User: How can a small helical binder cover a site that mixes exposed aromatic and aliphatic side chains with charged ones? The target is a STAS/SEC14 domain-containing protein from Gammaproteobacteria.

Target sequence: MAIEFGLEEASNIFLINVSKKLGIEELIHAQGKCESTIKAVGNIKILIVLSDFQGWEKAQGWEDISFAEKNDAYIDKIAIVGDKERWEDLIHAFTTKGLRPVPIEFFGETEISAARGWLVDGDKDKDATKY

Starting minibinder: SVEEEFLELVKELMKSKNPNMFFIGAIAKQTYLENPELVEELLEDLIKIKETAKTLEEAKKALKEFTKKYWNENQ

The two are predicted to dock like this:
Amino acid sequence: MAIEFGLEEASNIFLINVSKKLGIEELIHAQGKCESTIKAVGNIKILIVLSDFQGWEKAQGWEDISFAEKNDAYIDKIAIVGDKERWEDLIHAFTTKGLRPVPIEFFGETEISAARGWLVDGDKDKDATKY
Amino acid sequence: SVEEEFLELVKELMKSKNPNMFFIGAIAKQTYLENPELVEELLEDLIKIKETAKTLEEAKKALKEFTKKYWNENQ
């Protein structure tokens, strides 16, 4: 299985594990699950862990950013963990990091604890209300 | 070398503030990583896109055509 996901309820982290190649249908499925989770629990953080990542399957539609346009208001932060030297540039392109209000950061394979800490850093300020 | 020129152009595209251009760069890089024999054709196409796609709409059209050429789901 190339993708697995679930919610860590204590911190509202939506965990996505990606292995080998990411397919467009798998992405759409994960996005749908992510939307359902937002409806159930409100704002989330996303943690993407790349294991033996081999890139993107050839398909049309990778440039469709409608999920981000609709859901970014409900996503606090996105962290990606993987082989930074190999994948950081491509991941930033395919996640459109420079065009989204959501903070997106890439962490190395040995830095998952740092990624988790970064995701929840704002939670200590429990009085944060957006106007 | 062709590979060096290609990789430099890809880096430039992937720093673009135009999302269509950095998707072109990303798709080109992934295509090269899987099919390095395509590097000359990829470079020629990227140079042409950089020289001709000056507006957002031109870049959008170029992305659609580039993706269709290299990442057609029928192949």

Model: It has to bury greasy surface while leaving charges paired or in water. All structures and effects on binding here are computed, not measured. Each trial changes the binder and is compared with the best design so far.

User: What does E37K do?

Model: It comes out behind in the prediction. Glu37, in the binder's helix 3, has no stable target contact, yet with lysine the complex cannot be placed reliably. Charge reversal may matter, but the contacts offer no explanation.

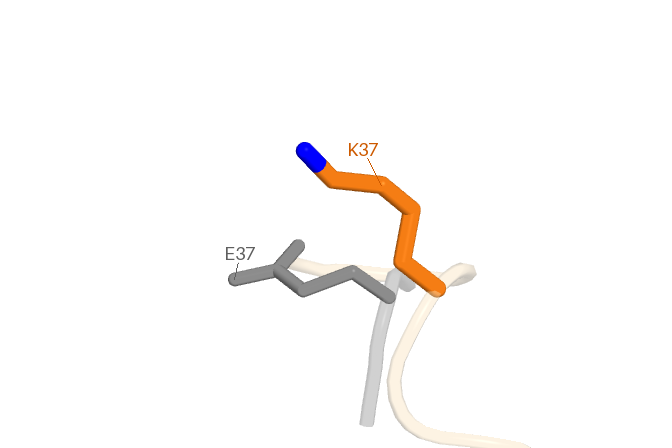
E37K, with no target residue near enough to draw; close-ups show old side chains gray, new ones orange and target residues blue. Dashes in these pictures mark polar contacts in a single prediction; the text follows the consensus of the predictions, so the two can differ.

User: And L33M with L56P?

Model: The pair is predicted to be advantageous and is carried forward. In helix 2, Leu33 only grazes the target's Leu90, whereas methionine lies against its Arg86 and Trp87. The binder's Gln30 also gains a hydrogen bond to the target's Trp56 backbone. Position 56, in helix 4, stays off the interface. Methionine's reach plausibly helps, though neither swap is tested alone.

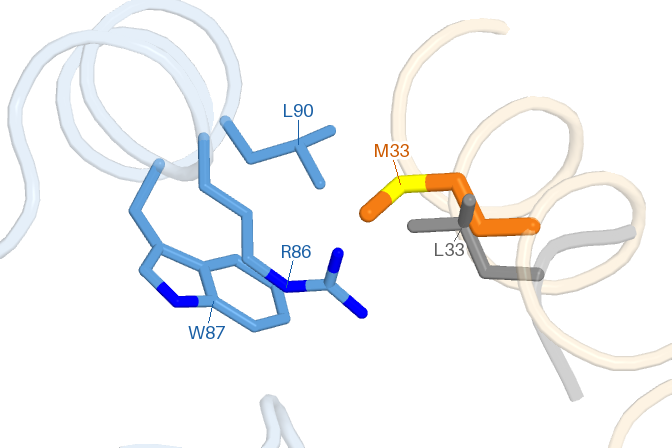
L33M with the target's Arg86, Trp87 and Leu90.

User: What about M14V, F23M and K29R?

Model: Together they fall far behind in the prediction. Valine in helix 1 trades the target's Asp89 and Leu90 for Ala93. In helix 2, methionine misses the target's Ile65 and Thr96, which Phe23 covers, and arginine loses Lys29's salt bridge to Asp89. Any of these could contribute.

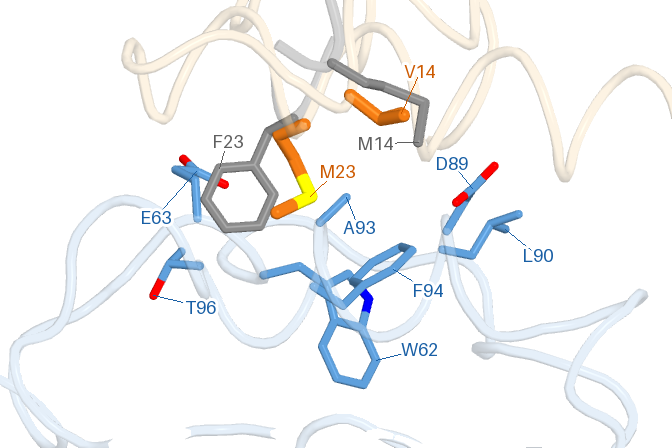
F23M and M14V with target residues including Trp62, Leu90, Ala93 and Phe94.

User: How does L63I fare?

Model: It is predicted to be damaging. Both side chains rest against the target's Glu63, and the binder even gains contacts elsewhere, so the contacts leave this result unexplained.

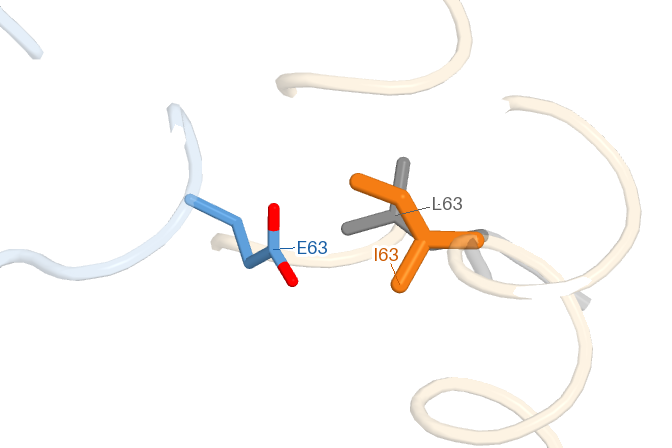
L63I with the target's Glu63.

User: N72Q?

Model: The prediction puts it behind. Asn72, in the binder's tail, brushes the target's Lys58 and Gln60, while glutamine brushes only Gln60. Such faint contacts are weak evidence for a cause.

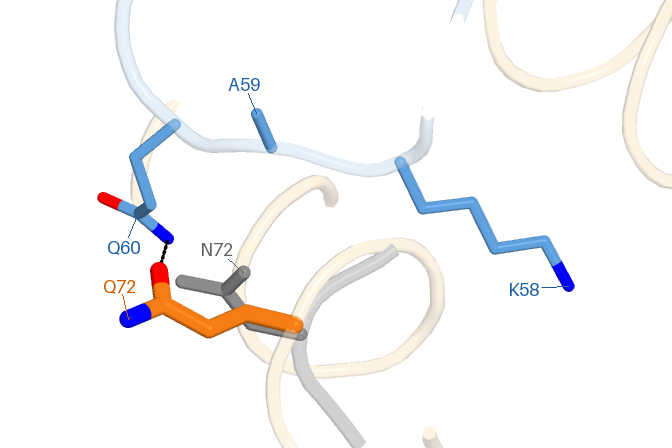
N72Q with the target's Lys58, Ala59 and Gln60.

User: And Q75E, at the tip of that tail?

Model: It is predicted to be tolerated, with no real gain, and is not kept. Glutamine skims the target's Lys58, and glutamate forms no lasting contact despite its complementary charge.

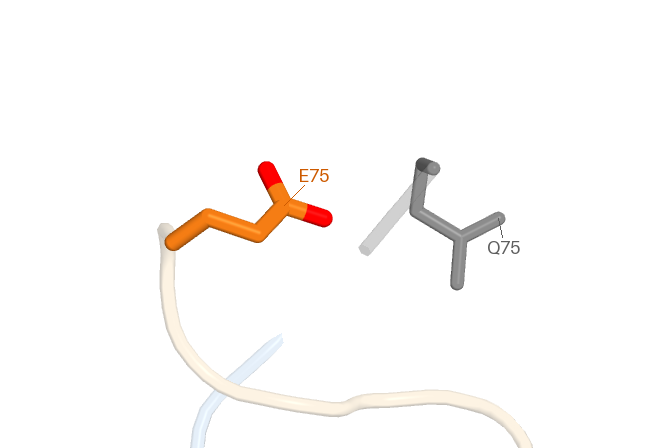
Q75E, with the old binder laid onto the new pose and no target residue close enough to draw.

User: What happens with Y70A?

Model: It comes out behind in the prediction. Tyr70, in helix 4, only grazes the target's Lys58. Alanine loses that touch, and the binder's Phe22 leaves the target's Thr96, so the ring may support the interface indirectly.

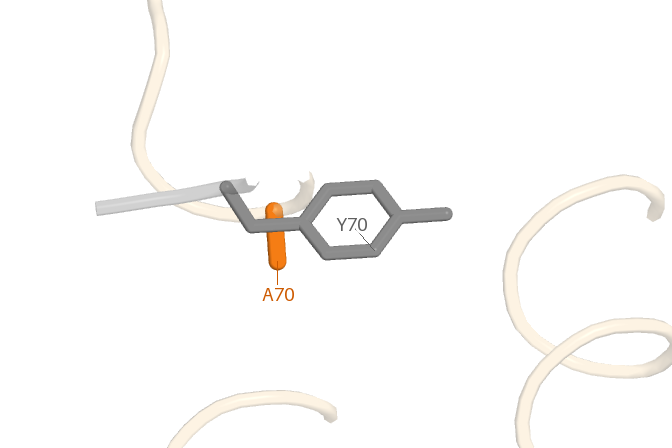
Y70A, with no target residue within drawing range.

User: Suppose P19Q, K29M and Q30D come together?

Model: They are predicted to be severely damaging, leaving no trustworthy pose. Originally, Pro19 meets the target's Leu99, Lys29 pairs with its Asp89, and Gln30 bonds to its Trp56 backbone. Methionine cannot form a salt bridge and aspartate lacks glutamine's reach and amide donor, but the blame cannot be divided.

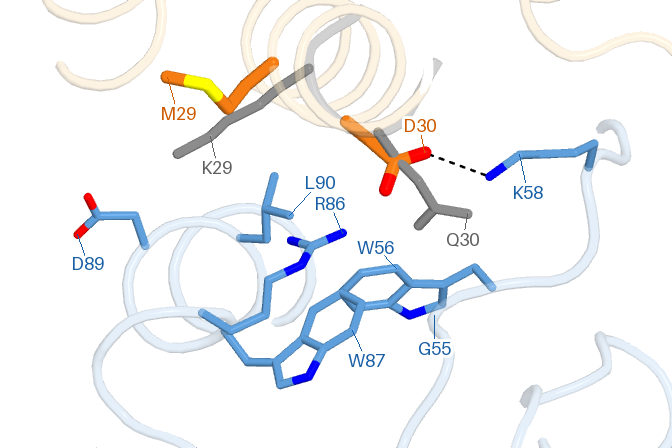
Q30D and K29M with target residues including Gly55, Trp56, Asp89 and Leu90.

User: What of K29R, E34D and N72L?

Model: This set lands far behind in the prediction. Arginine again misses the target's Asp89. Glu34, in helix 2, bridges the target's Lys21 and Lys58, while the shorter aspartate holds only Lys58. Leucine settles against the target's Gln60, but the binder's Trp71 loses the target's Trp56 and Trp62. Keeping the charges does not preserve the pairings.

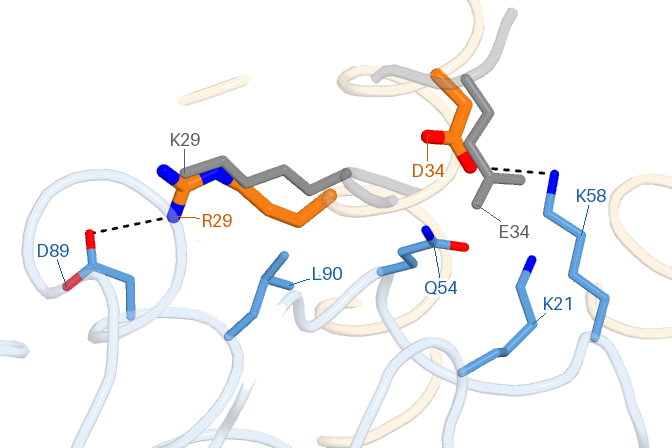
K29R and E34D with target residues including Lys21, Lys58, Asp89 and Leu90.

User: And E34Q alone?

Model: It is predicted to be highly damaging, with no dependable pose. Glutamine has nearly glutamate's shape but cannot make salt bridges with the target's Lys21 and Lys58, which suggests that the negative charge matters.

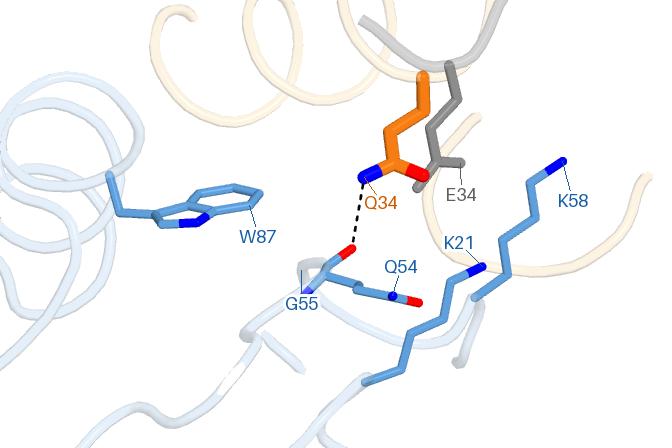
E34Q with target residues including Lys21 and Lys58.

User: V10A?

Model: It comes out level in the prediction and is not adopted. Neither side chain at this helix 1 position engages the target.

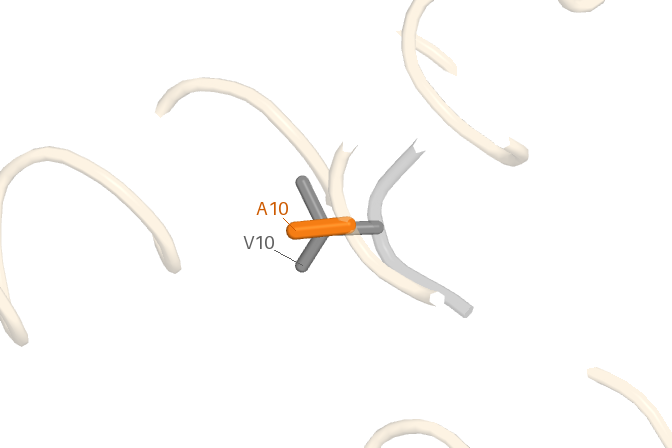
V10A, with no target residue close enough to appear.

User: How about F23R with L63A?

Model: The prediction places the pair behind. Arginine hydrogen-bonds to the backbone of the target's Trp62 and Phe94 but gives up Phe23's contacts with Ile65 and Thr96. Alanine no longer reaches the target's Glu63. The new bonds apparently fail to repay the lost nonpolar contact.

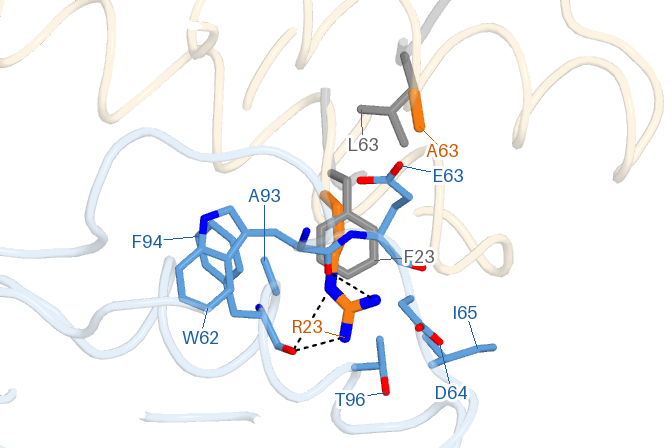
F23R and L63A with target residues including Trp62, Glu63, Ile65, Phe94 and Thr96.

User: What do K17R, Q30R and Q75Y do?

Model: They come out far behind in the prediction, and the binder's placement becomes uncertain. Lys17, in a loop, and Gln75 only skim the target's Leu99 and Lys58, respectively. Gln30 fits against its Gly55 and Trp56, so bulky, positive arginine there is the likeliest suspect, though it is not isolated.

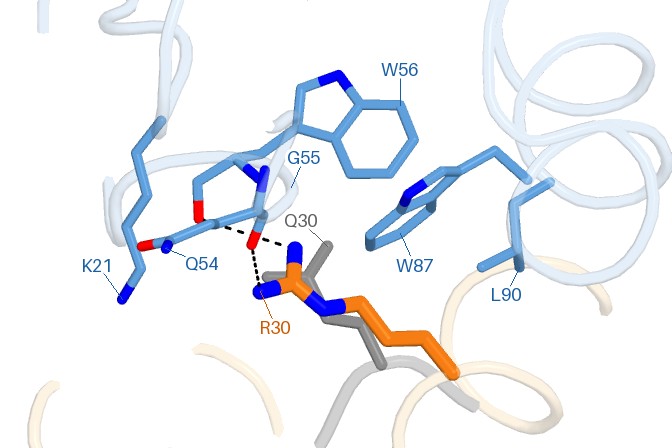
Q30R with target residues including Lys21, Gly55 and Trp56.

User: And Q30V, W71H and N72T?

Model: The combination is predicted to be very damaging, again without a credible pose. Valine cannot make Gln30's side-chain hydrogen bond. Histidine is smaller and more polar than Trp71, which reaches from helix 4 to the target's Trp56, Trp62 and Phe94. Either change could outweigh replacing the peripheral Asn72.

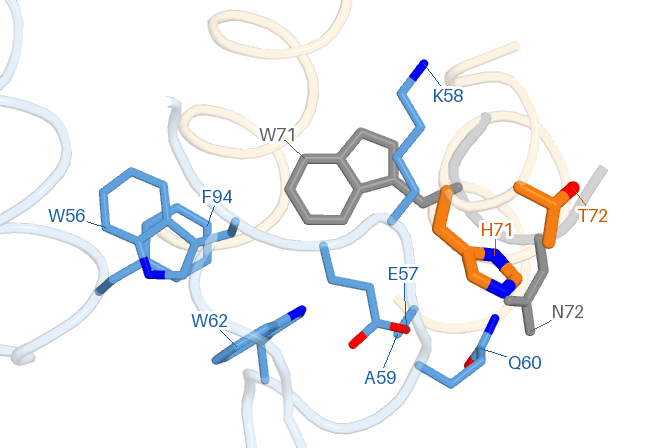
W71H and N72T, laid onto the earlier design's pose, with target residues including Trp56, Lys58, Trp62 and Phe94.

User: What about K15N, E41K and L63I?

Model: These come out ahead in the prediction and all join the best design so far. Positions 15 and 41, in helices 1 and 3, stay off the target, and Ile63 still meets its Glu63. The binder's Met14 gains the target's Ala93, and Ile27 gains its Phe94. Since L63I alone falls behind, the benefit seems to depend on one or both companions, for reasons the contacts leave unclear.

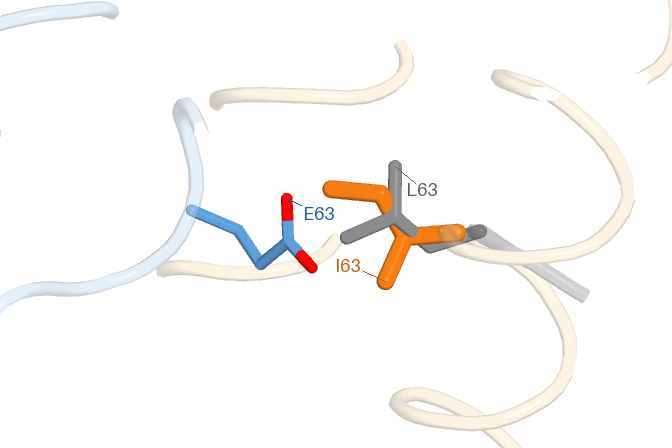
L63I beside the target's Glu63.

User: And A26G?

Model: It is predicted to be strongly advantageous and is kept. Ala26, in helix 2, presses on the target's Phe94, while glycine only brushes Leu90, Ala93 and Phe94. The binder's Met14 gains a backbone hydrogen bond to the target's His92, Phe22 also meets His92, and Pro19 reaches the target's Ile65, although Trp71 loses a backbone bond to its Gln60. Glycine usually destabilizes helices, but removing the methyl may let this one sit closer.

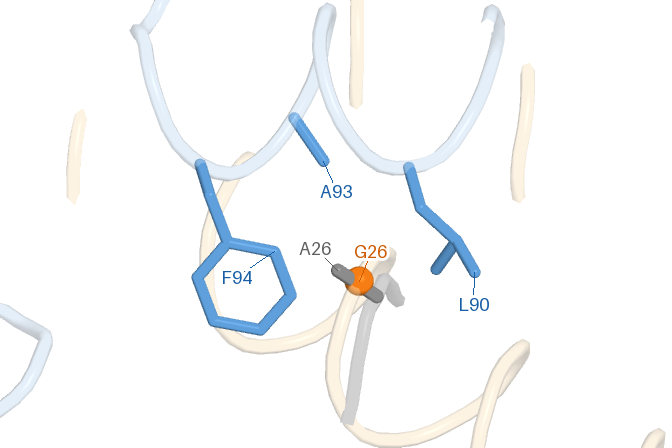
A26G with the target's Leu90, Ala93 and Phe94.

User: What happens with P19R, I27Q and K29R?

Model: They fall far behind in the prediction. Arg19 keeps the target's Ile65 but loses Leu99, Gln27 hardly reaches its Phe94, and Arg29 misses its Asp89. Met14's bond to the target's His92 also disappears. Polar side chains probably suit these greasy spots poorly, though no swap is isolated.

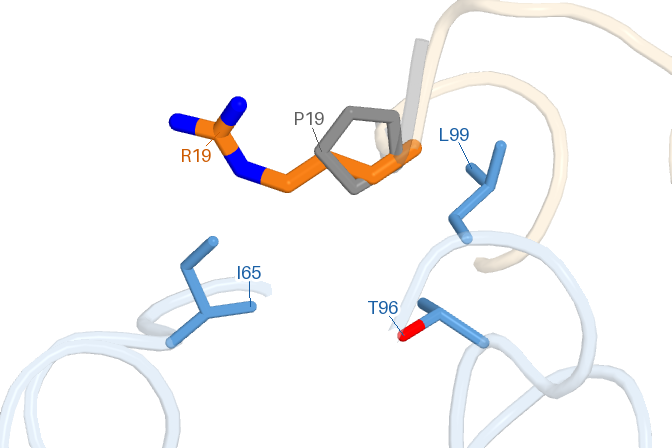
P19R with the target's Ile65, Thr96 and Leu99.

User: Which design is best overall?

Model: The one carrying K15N, A26G, L33M, E41K, L56P and L63I, which comes out far ahead of the start in the prediction, with a confidently modelled interface.

Final sequence: SVEEEFLELVKELMNSKNPNMFFIGGIAKQTYMENPELVEKLLEDLIKIKETAKTPEEAKKAIKEFTKKYWNENQ

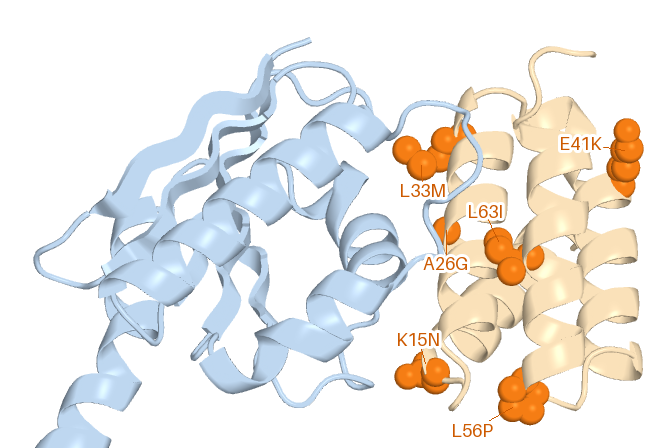
The final complex, with the target pale blue, the binder pale orange and side chains that differ from the start as orange spheres.

User: So what does this target want from a binder?

Model: The predictions favor a largely nonpolar center, with the binder's Phe23, Ile27 and Trp71 around the target's Phe94, and glycine at 26 leaving room. The binder's Met14, Pro19 and Phe22 cover the target's patch of His92, Ala93 and Leu99, while Met33 reaches its Trp87. Polar partners complete the interface: Glu34 for the target's Lys21 and Lys58, Lys29 for its Asp89, and Gln30 for its Trp56 backbone.

The clearest warnings, from single swaps, are against neutralizing Glu34, reversing Glu37's charge, trimming Tyr70 or lengthening Asn72. Arginine at 29 and replacements for Pro19, Phe23, Gln30 or Trp71 also look unfavorable, but that evidence comes only from combinations.